# Substitutions in a nanobody against a Mesorhizobium DUF4406 protein

The target is a DUF4406 domain-containing protein, possibly a single domain of it, from an unclassified Mesorhizobium.

Target sequence: MDAKVIYLAGPMRGYPEFNYPAFINAAHKLRLAGFMVLNPAEVNHHSSGIRACMTVDMAMICQQAEGIVLLPGWEGSSGARAEVALAECIGIPVKLISEVL

Starting nanobody: QVKLEESGGGSVQTGGSLRLTCAASGRIDWGLTMGWFRQAPGKEREFVSGISWSGVHIGYADSVKGRFTISRDNAKNTVDLQMNSLKPEDTAIYYCAARKNSRLSRLPEEYDYWGQGTQVTVSS

In silico complex, binder last:
């Protein structure tokens, strides 16, 4: 596994508690597996607007991430889909969390 | 180790169609960018088409735009190249290729895995 710093992507809006429990649990498991995890649930305030959140998220992806790991349901999330397209534009790998853990 | 296996090659008359399929198997650690290249006798291997893992980024060589369509099915780990309006100039060995980097590339030296190739022959 070449990527050690990974960005965690998945659906947030429309889920109970903005899906924070799923992001926190996934980040914990990935950190136990040896990854450095960039977790948007830990850095964004849920009351911030979408543009402010995406600005922070995109900066983490472009500046720090060596790969993206996708939570279940990412296909239905416009934000997660945009982040995958960004990863493919800048050439960092993408993987489902089920294939990492 | 990823293994790539092409199928669907053959002979066809000018104006005909063929559908190539590339099946990927083996250990796939990260999503793969897939491409099709071709090599005619006495020529260098050239880019034909490519597709990112998500399918969002697709590229075509100018010589095949509008005639060839690339698609993928990640549930089956396959990539297809539908080739319509074939010309004698399309005669070549067609190779499936994959790269670990998620960004699409037109350069053969940037691809990590290669199939054995399948012959496509277009007669006048």
């Amino acid at each position: 596994m070449d990527a050690k710093v990974i960005y965690l992507a998945g659906p947030m809006r429309g889920y109970p508690e903005f899906n924070y429990p799923a992001f926190i649990n996934a980040a914990h498991k990935l950190r136990l597996a040896g990854f450095m995890v960039l977790n948007p649930a830990e850095v964004n305030h849920h009351s911030s607007g979408i543009r402010a959140c995406m600005t922070v998220d995109m900066a983490m992806i472009c500046q720090q991430a060596e790969g993206i790991v996708l939570l279940p349901g990412w296909e239905g999330s416009s934000g997660a889909r945009a982040e995958v397209a960004l990863a493919e534009c800048i050439g960092i790998p993408v993987k489902l969390i089920s294939e990492v853990l | 180790q990823v293994k790539l296996e092409e199928s669907g090659g053959g002979s066809v008359q000018t104006g005909g169609s063929l559908r190539l399929t590339c099946a990927a198997s083996g250990r796939i650690d990260w999503g793969l960018t897939m491409g099709w290249f071709r090599q005619a006798p006495g020529k260098e291997r050239e880019f034909v088409s490519g597709i990112s893992w998500s399918g969002v980024h697709i590229g075509y060589a100018d010589s095949v735009k509008g005639r060839f369509t690339i698609s993928r099915d990640n549930a089956k780990n396959t990539v297809d190249l539908q080739m319509n309006s074939l010309k004698p100039e399309d005669t070549a060995i067609y190779y499936c290729a994959a790269r670990k980097n998620s960004r699409l590339s037109r350069l053969p030296e940037e691809y990590d895995y290669w199939g054995q190739g399948t012959q496509v022959t277009v007669s006048s």

Numbering is sequential along each chain, with no antibody scheme. All structures and outcomes here come from computer prediction, and none is measured.

The starting design sits against a target helix, loop and strand. In CDR1, the binder's D29, W30 and G31 lie along the strand at V94 and K95. In CDR2, W53 covers the target's L70, W74 and V94, while S52, S54 and H57 gather around the helix residue E88. In CDR3, N101 and S102 meet the helix end and the loop at G91 and I92. The best design so far is called the baseline.

## W to H at position 53

Next to the baseline, the design with H in place of W53 is predicted to bind far worse. The CDR2 tryptophan rests on the target's L70, W74 and V94, whereas the histidine design has no reliable placement. A smaller, more polar ring probably covers this hydrophobic patch poorly.

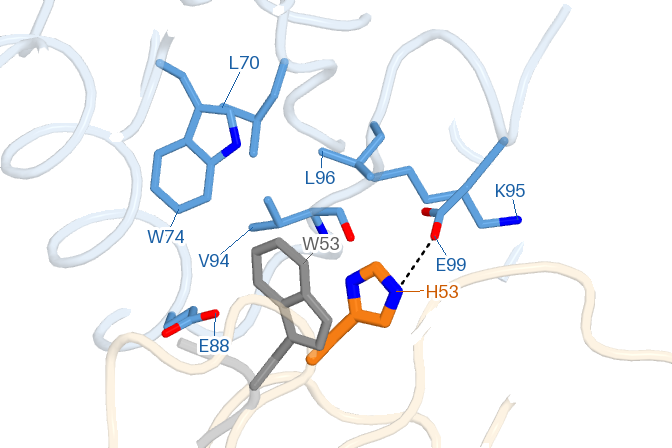
W to H at position 53 near the target's L70, W74 and V94, with the old side chain gray, the new one orange and target residues blue. Throughout, dashed lines are the polar contacts of just the one model drawn; the text goes by what most predictions agree on, which may be fewer bonds.

## K to E at position 100

This CDR3 substitution is a predicted loss for binding. The binder's K100 has no consistent target contact, yet the complex becomes uncertain with glutamate. Contacts do not explain this, though reversing the charge might disturb the loop.

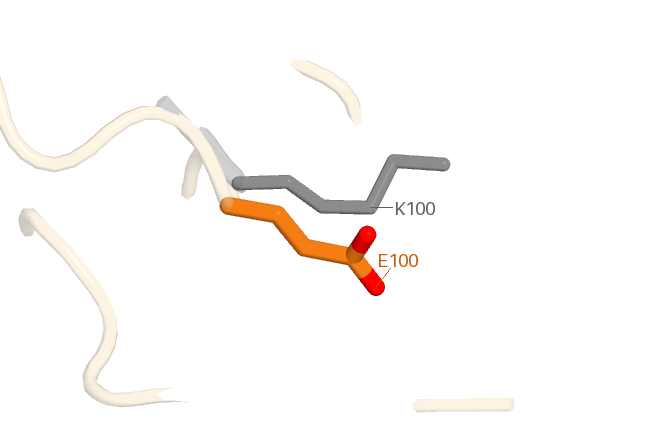
K to E at position 100, with no target residue close enough to draw.

## D to E at position 29

With E at position 29, the binder is expected to hold the target about as tightly. Both acids hydrogen-bond to the target's K95 through their own backbone, a contact that need not depend on side-chain length. The baseline keeps D29.

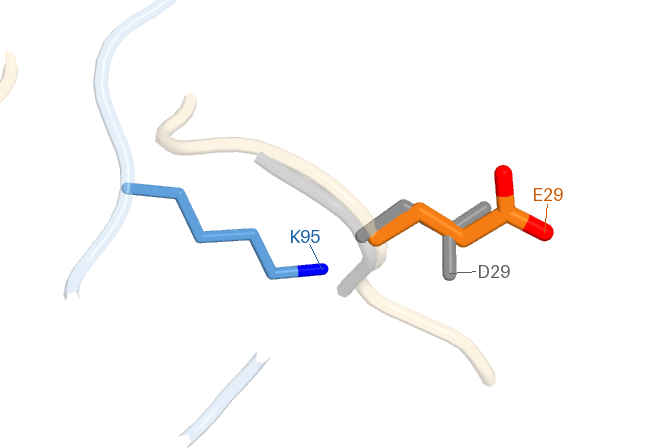
D to E at position 29, beside the target's K95.

## D to Q at position 29

Here is how the Q29 design fares: predicted binding is about the same. The backbone bond to the target's K95 survives, and the negative charge seems dispensable despite the neighboring lysine.

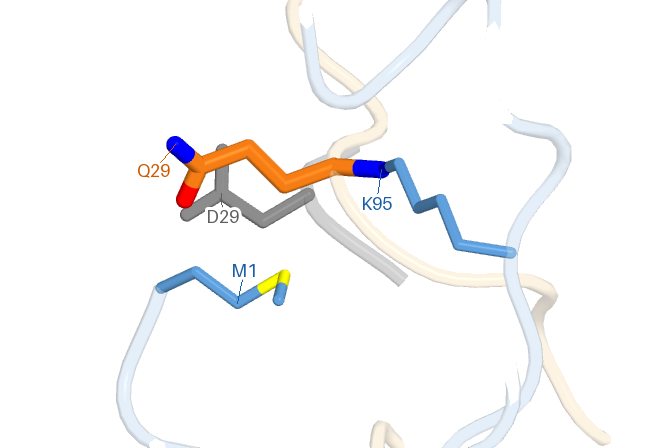
D to Q at position 29, with the target's M1 and K95.

## N to R at position 101

For this binder, R at position 101 greatly hinders predicted binding. N101 in CDR3 lies against the target's G91 and hydrogen-bonds to its backbone. The arginine design cannot be placed with confidence, perhaps because a long, charged side chain cannot make that close approach.

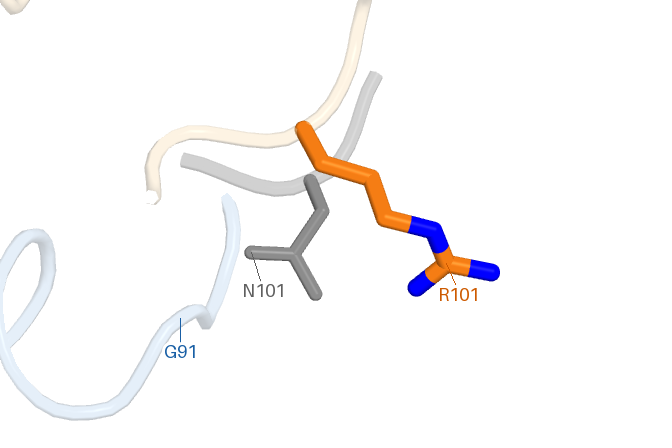
N to R at position 101, beside the target's G91.

## S to G at position 102

Compared with the baseline, the G102 design is predicted to bind equally well. The serine hydrogen-bonds to the backbone of the target's A87 and I92 and touches E88. Glycine instead makes a backbone-to-backbone bond with the target's G91, and the binder's W30 gains contact with G67. These changes may offset the lost hydroxyl. The baseline keeps S102.

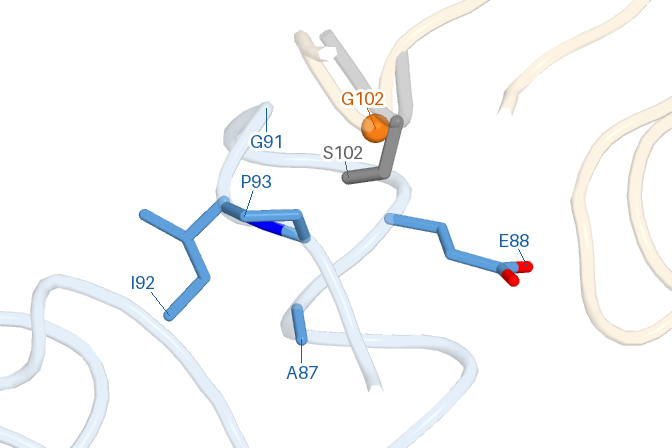
S to G at position 102, among the target's A87, E88, G91 and I92.

## G to I at position 31

Isoleucine here is a loss for modelled binding. The binder's G31 pairs backbone to backbone with V94 on the target strand, and the I31 design has no dependable pose. A branched side chain plausibly keeps the two backbones apart.

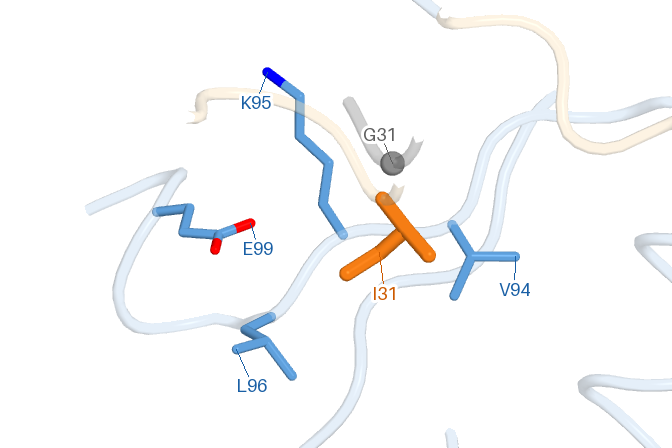
G to I at position 31, near the target's V94, K95 and L96.

## S to L at position 102

With L at position 102, the binder is predicted to hold the target much less tightly, and its placement becomes unclear. Leucine cannot make the serine's hydroxyl bonds to the target's A87 and I92. Since glycine also lacks the hydroxyl and is tolerated, bulk is the likelier problem.

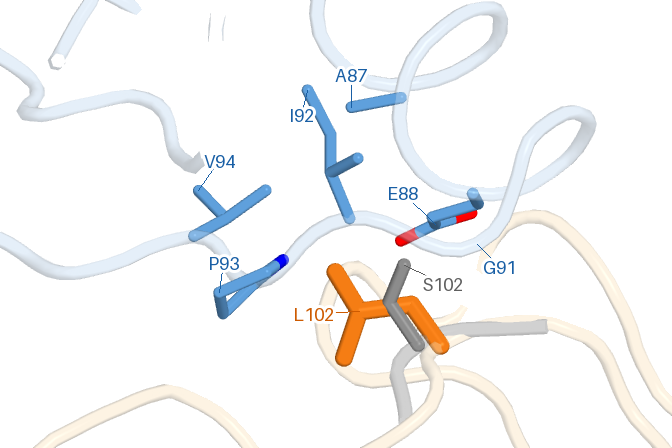
S to L at position 102, among the target's A87, E88 and I92.

## W to Q at position 53

The prediction for the Q53 design is far weaker binding. No convincing arrangement replaces the tryptophan's contacts with the target's L70, W74 and V94. Together with the histidine result, this suggests that the patch needs a broad, largely nonpolar partner.

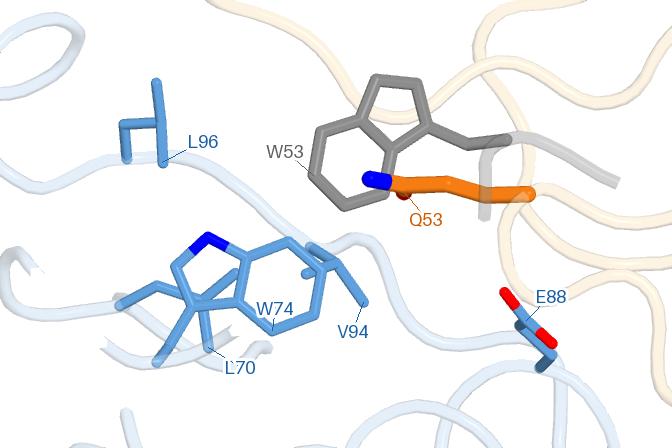
W to Q at position 53, facing the target's L70, W74 and V94.

## S to Q at position 102

Glutamine at position 102 badly hinders computed binding and leaves the complex unsettled. It can donate hydrogen bonds, as serine does to the target's A87 and I92, but it is much longer. Polar and nonpolar replacements both fare poorly when large, which points to a cramped site.

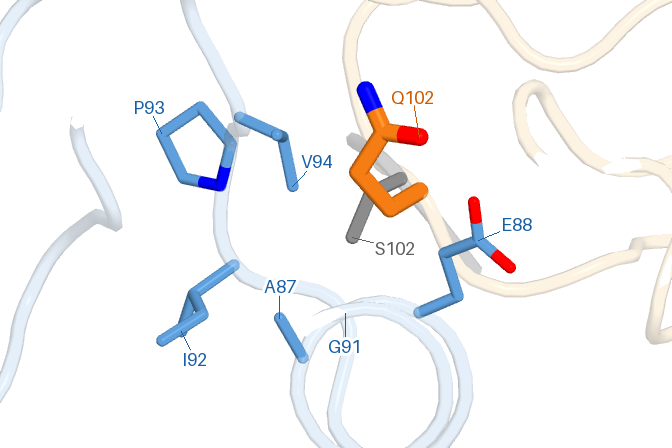
S to Q at position 102, near the target's A87, E88 and I92.

## S to L at position 54

Against the baseline, the L54 design is predicted to bind far worse. S54 in CDR2 hydrogen-bonds to the target's E88 through both backbone and hydroxyl, while the leucine design finds no trustworthy pose. The substitution likely costs the carboxylate a donor and puts nonpolar bulk beside its charge.

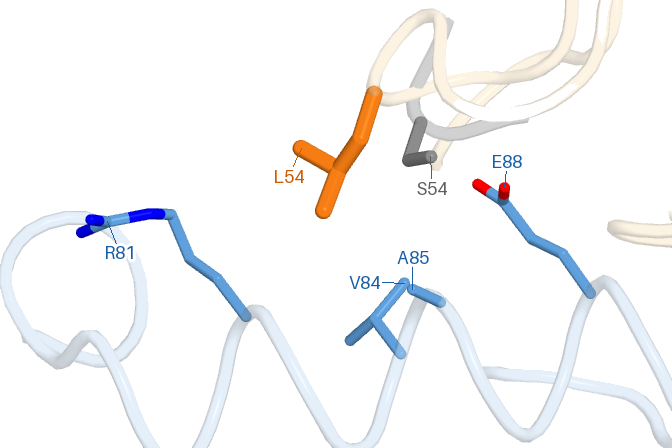
S to L at position 54, with the target's R81, V84, A85 and E88.

## R to G at position 103

This substitution is a large predicted loss. R103 in CDR3 only grazes the target's E88, C89 and G91, yet the glycine design has no clear position. Such light contact hardly explains the drop. The arginine may complement E88's charge, or glycine may loosen the loop.

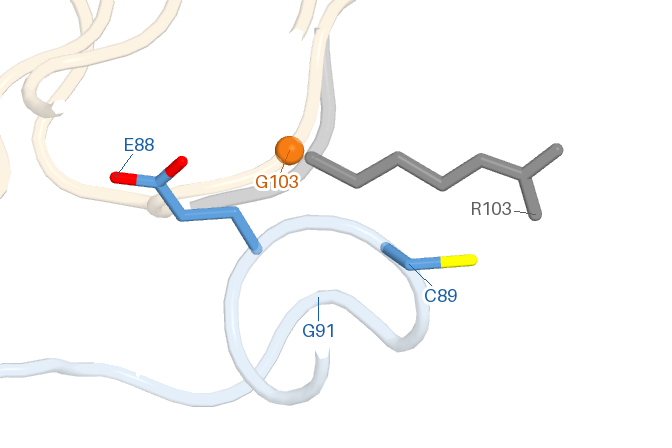
R to G at position 103, near the target's E88, C89 and G91.

## D to Y at position 29

With Y at position 29, the binder is modelled to bind about as tightly. The backbone bond to the target's K95 disappears, the tyrosine just brushes E99, and the binder's W30 loses contact with P93. This edge of the interface appears forgiving.

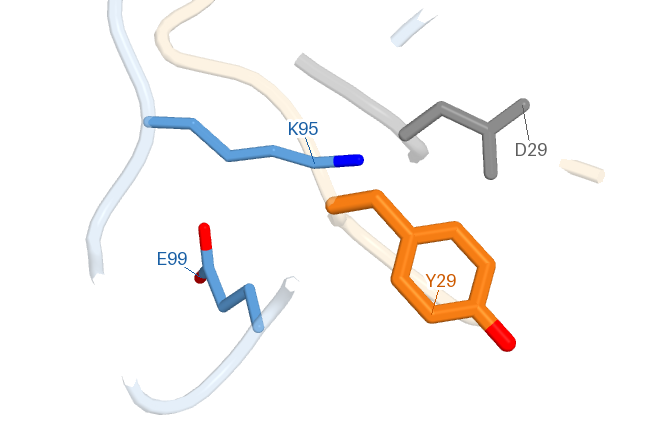
D to Y at position 29, with the target's K95 and E99.

## D to N at position 29

For the N29 design, predicted binding comes out about the same. Asparagine keeps aspartate's shape and its backbone bond to the target's K95, again suggesting that the charge matters little in this baseline.

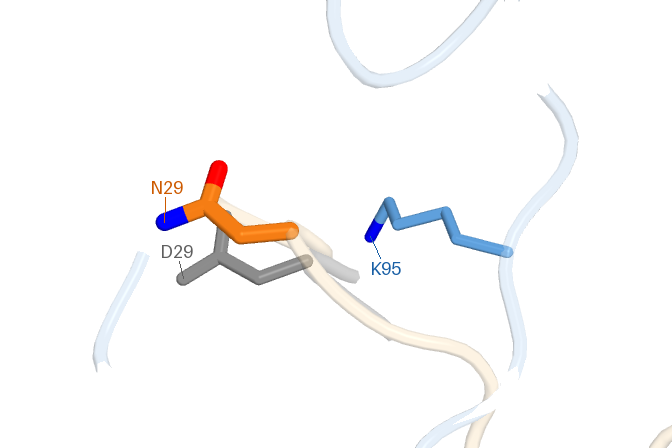
D to N at position 29, beside the target's K95.

## I to T at position 28

Threonine at this CDR1 position is neutral for predicted binding. The binder's I28 makes only glancing contact with the target's K95, and T28 makes none that persists, so there is probably little to lose. The baseline is still the starting design.

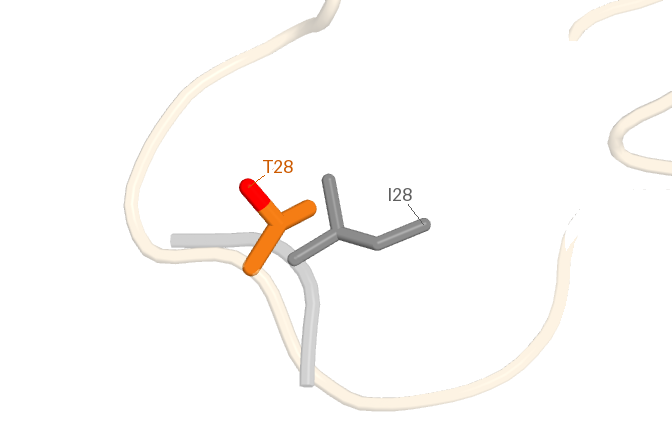
I to T at position 28, with no target residue near enough to show.

## H to Y at position 57

Next to the baseline, the Y57 design is predicted to bind better. The CDR2 histidine touches only the target's E88. Tyrosine lies across A85, E88 and C89 and hydrogen-bonds to the backbone of A85, while the binder's W30 picks up the target's G67. The longer, hydroxyl-tipped ring seems to cover more of the helix and anchor itself there. This design becomes the baseline.

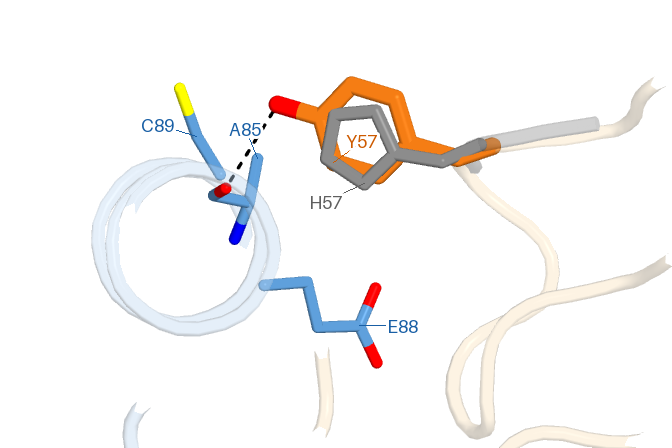
H to Y at position 57, against the target's A85, E88 and C89.

## R to G at position 103, with Y57 present

On the new baseline, this substitution is again a large loss for predicted binding. R103 now hydrogen-bonds to the backbone of the target's C89, and glycine leaves the pose in doubt. Because the loss also occurs where that bond is absent, a broader role in charge or loop shape seems likely. R103 stays.

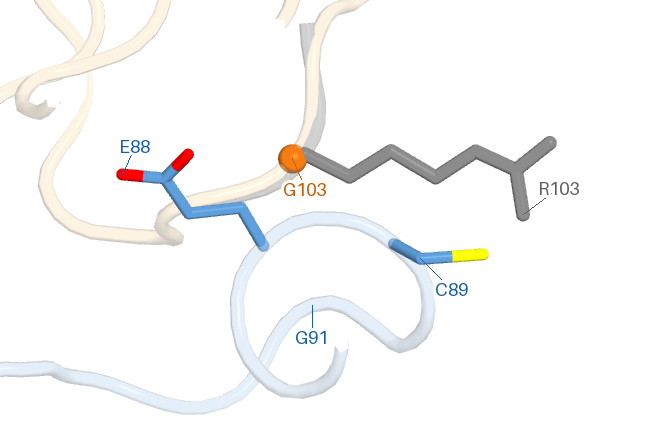
R to G at position 103 in the Y57 design, with the target's E88, C89 and G91.

## D to E at position 29, with Y57 present

With E29 alongside Y57, the binder is predicted to hold the target more tightly. Either acid makes the same backbone bond to the target's K95, so the contacts do not explain the gain. The substitution is neutral in the starting design, so its benefit may depend on context. E29 is carried forward.

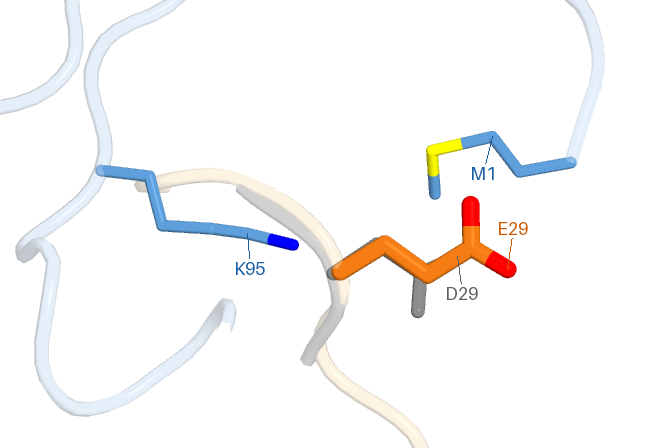
D to E at position 29 in the Y57 design, with the target's M1 and K95.

## The resulting design and the target's preferences

The best design carries H to Y at position 57 and D to E at position 29. It is predicted to bind far better than the starting design, with moderate confidence in the modelled interface.

Final sequence: QVKLEESGGGSVQTGGSLRLTCAASGRIEWGLTMGWFRQAPGKEREFVSGISWSGVYIGYADSVKGRFTISRDNAKNTVDLQMNSLKPEDTAIYYCAARKNSRLSRLPEEYDYWGQGTQVTVSS

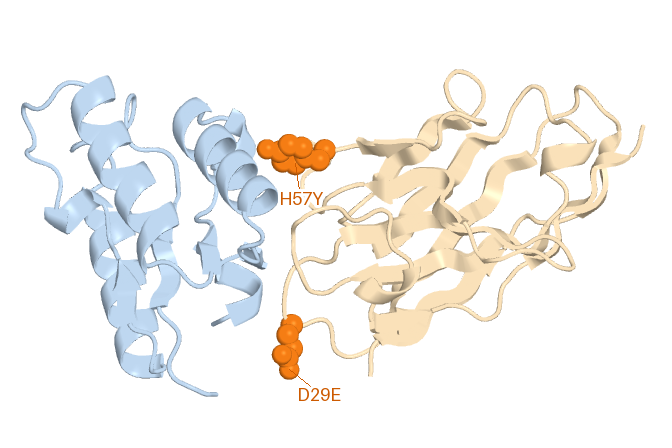
The whole final complex, with the target pale blue, the binder pale orange and the changed side chains, E29 and Y57, as orange spheres.

The predictions favor a large hydrophobic ring at binder position 53, where tryptophan covers the target's L70, W74, V94 and L96. Along the helix, they favor a small hydrogen-bond donor at 54 for the target's E88, and tyrosine at 57 to span A85 to C89. At the strand, they favor glycine at 31, pairing with the target's V94. The binder's W30 and S52 also make contacts, but neither is varied here.

In CDR3, the predictions favor keeping K100, N101 and R103, with serine or glycine at 102. Positions 28 and 29 are permissive, with glutamate preferred at 29 once Y57 is present. They argue against bulk at 31, 54, 101 or 102, smaller polar residues at 53, an acid at 100 and glycine at 103.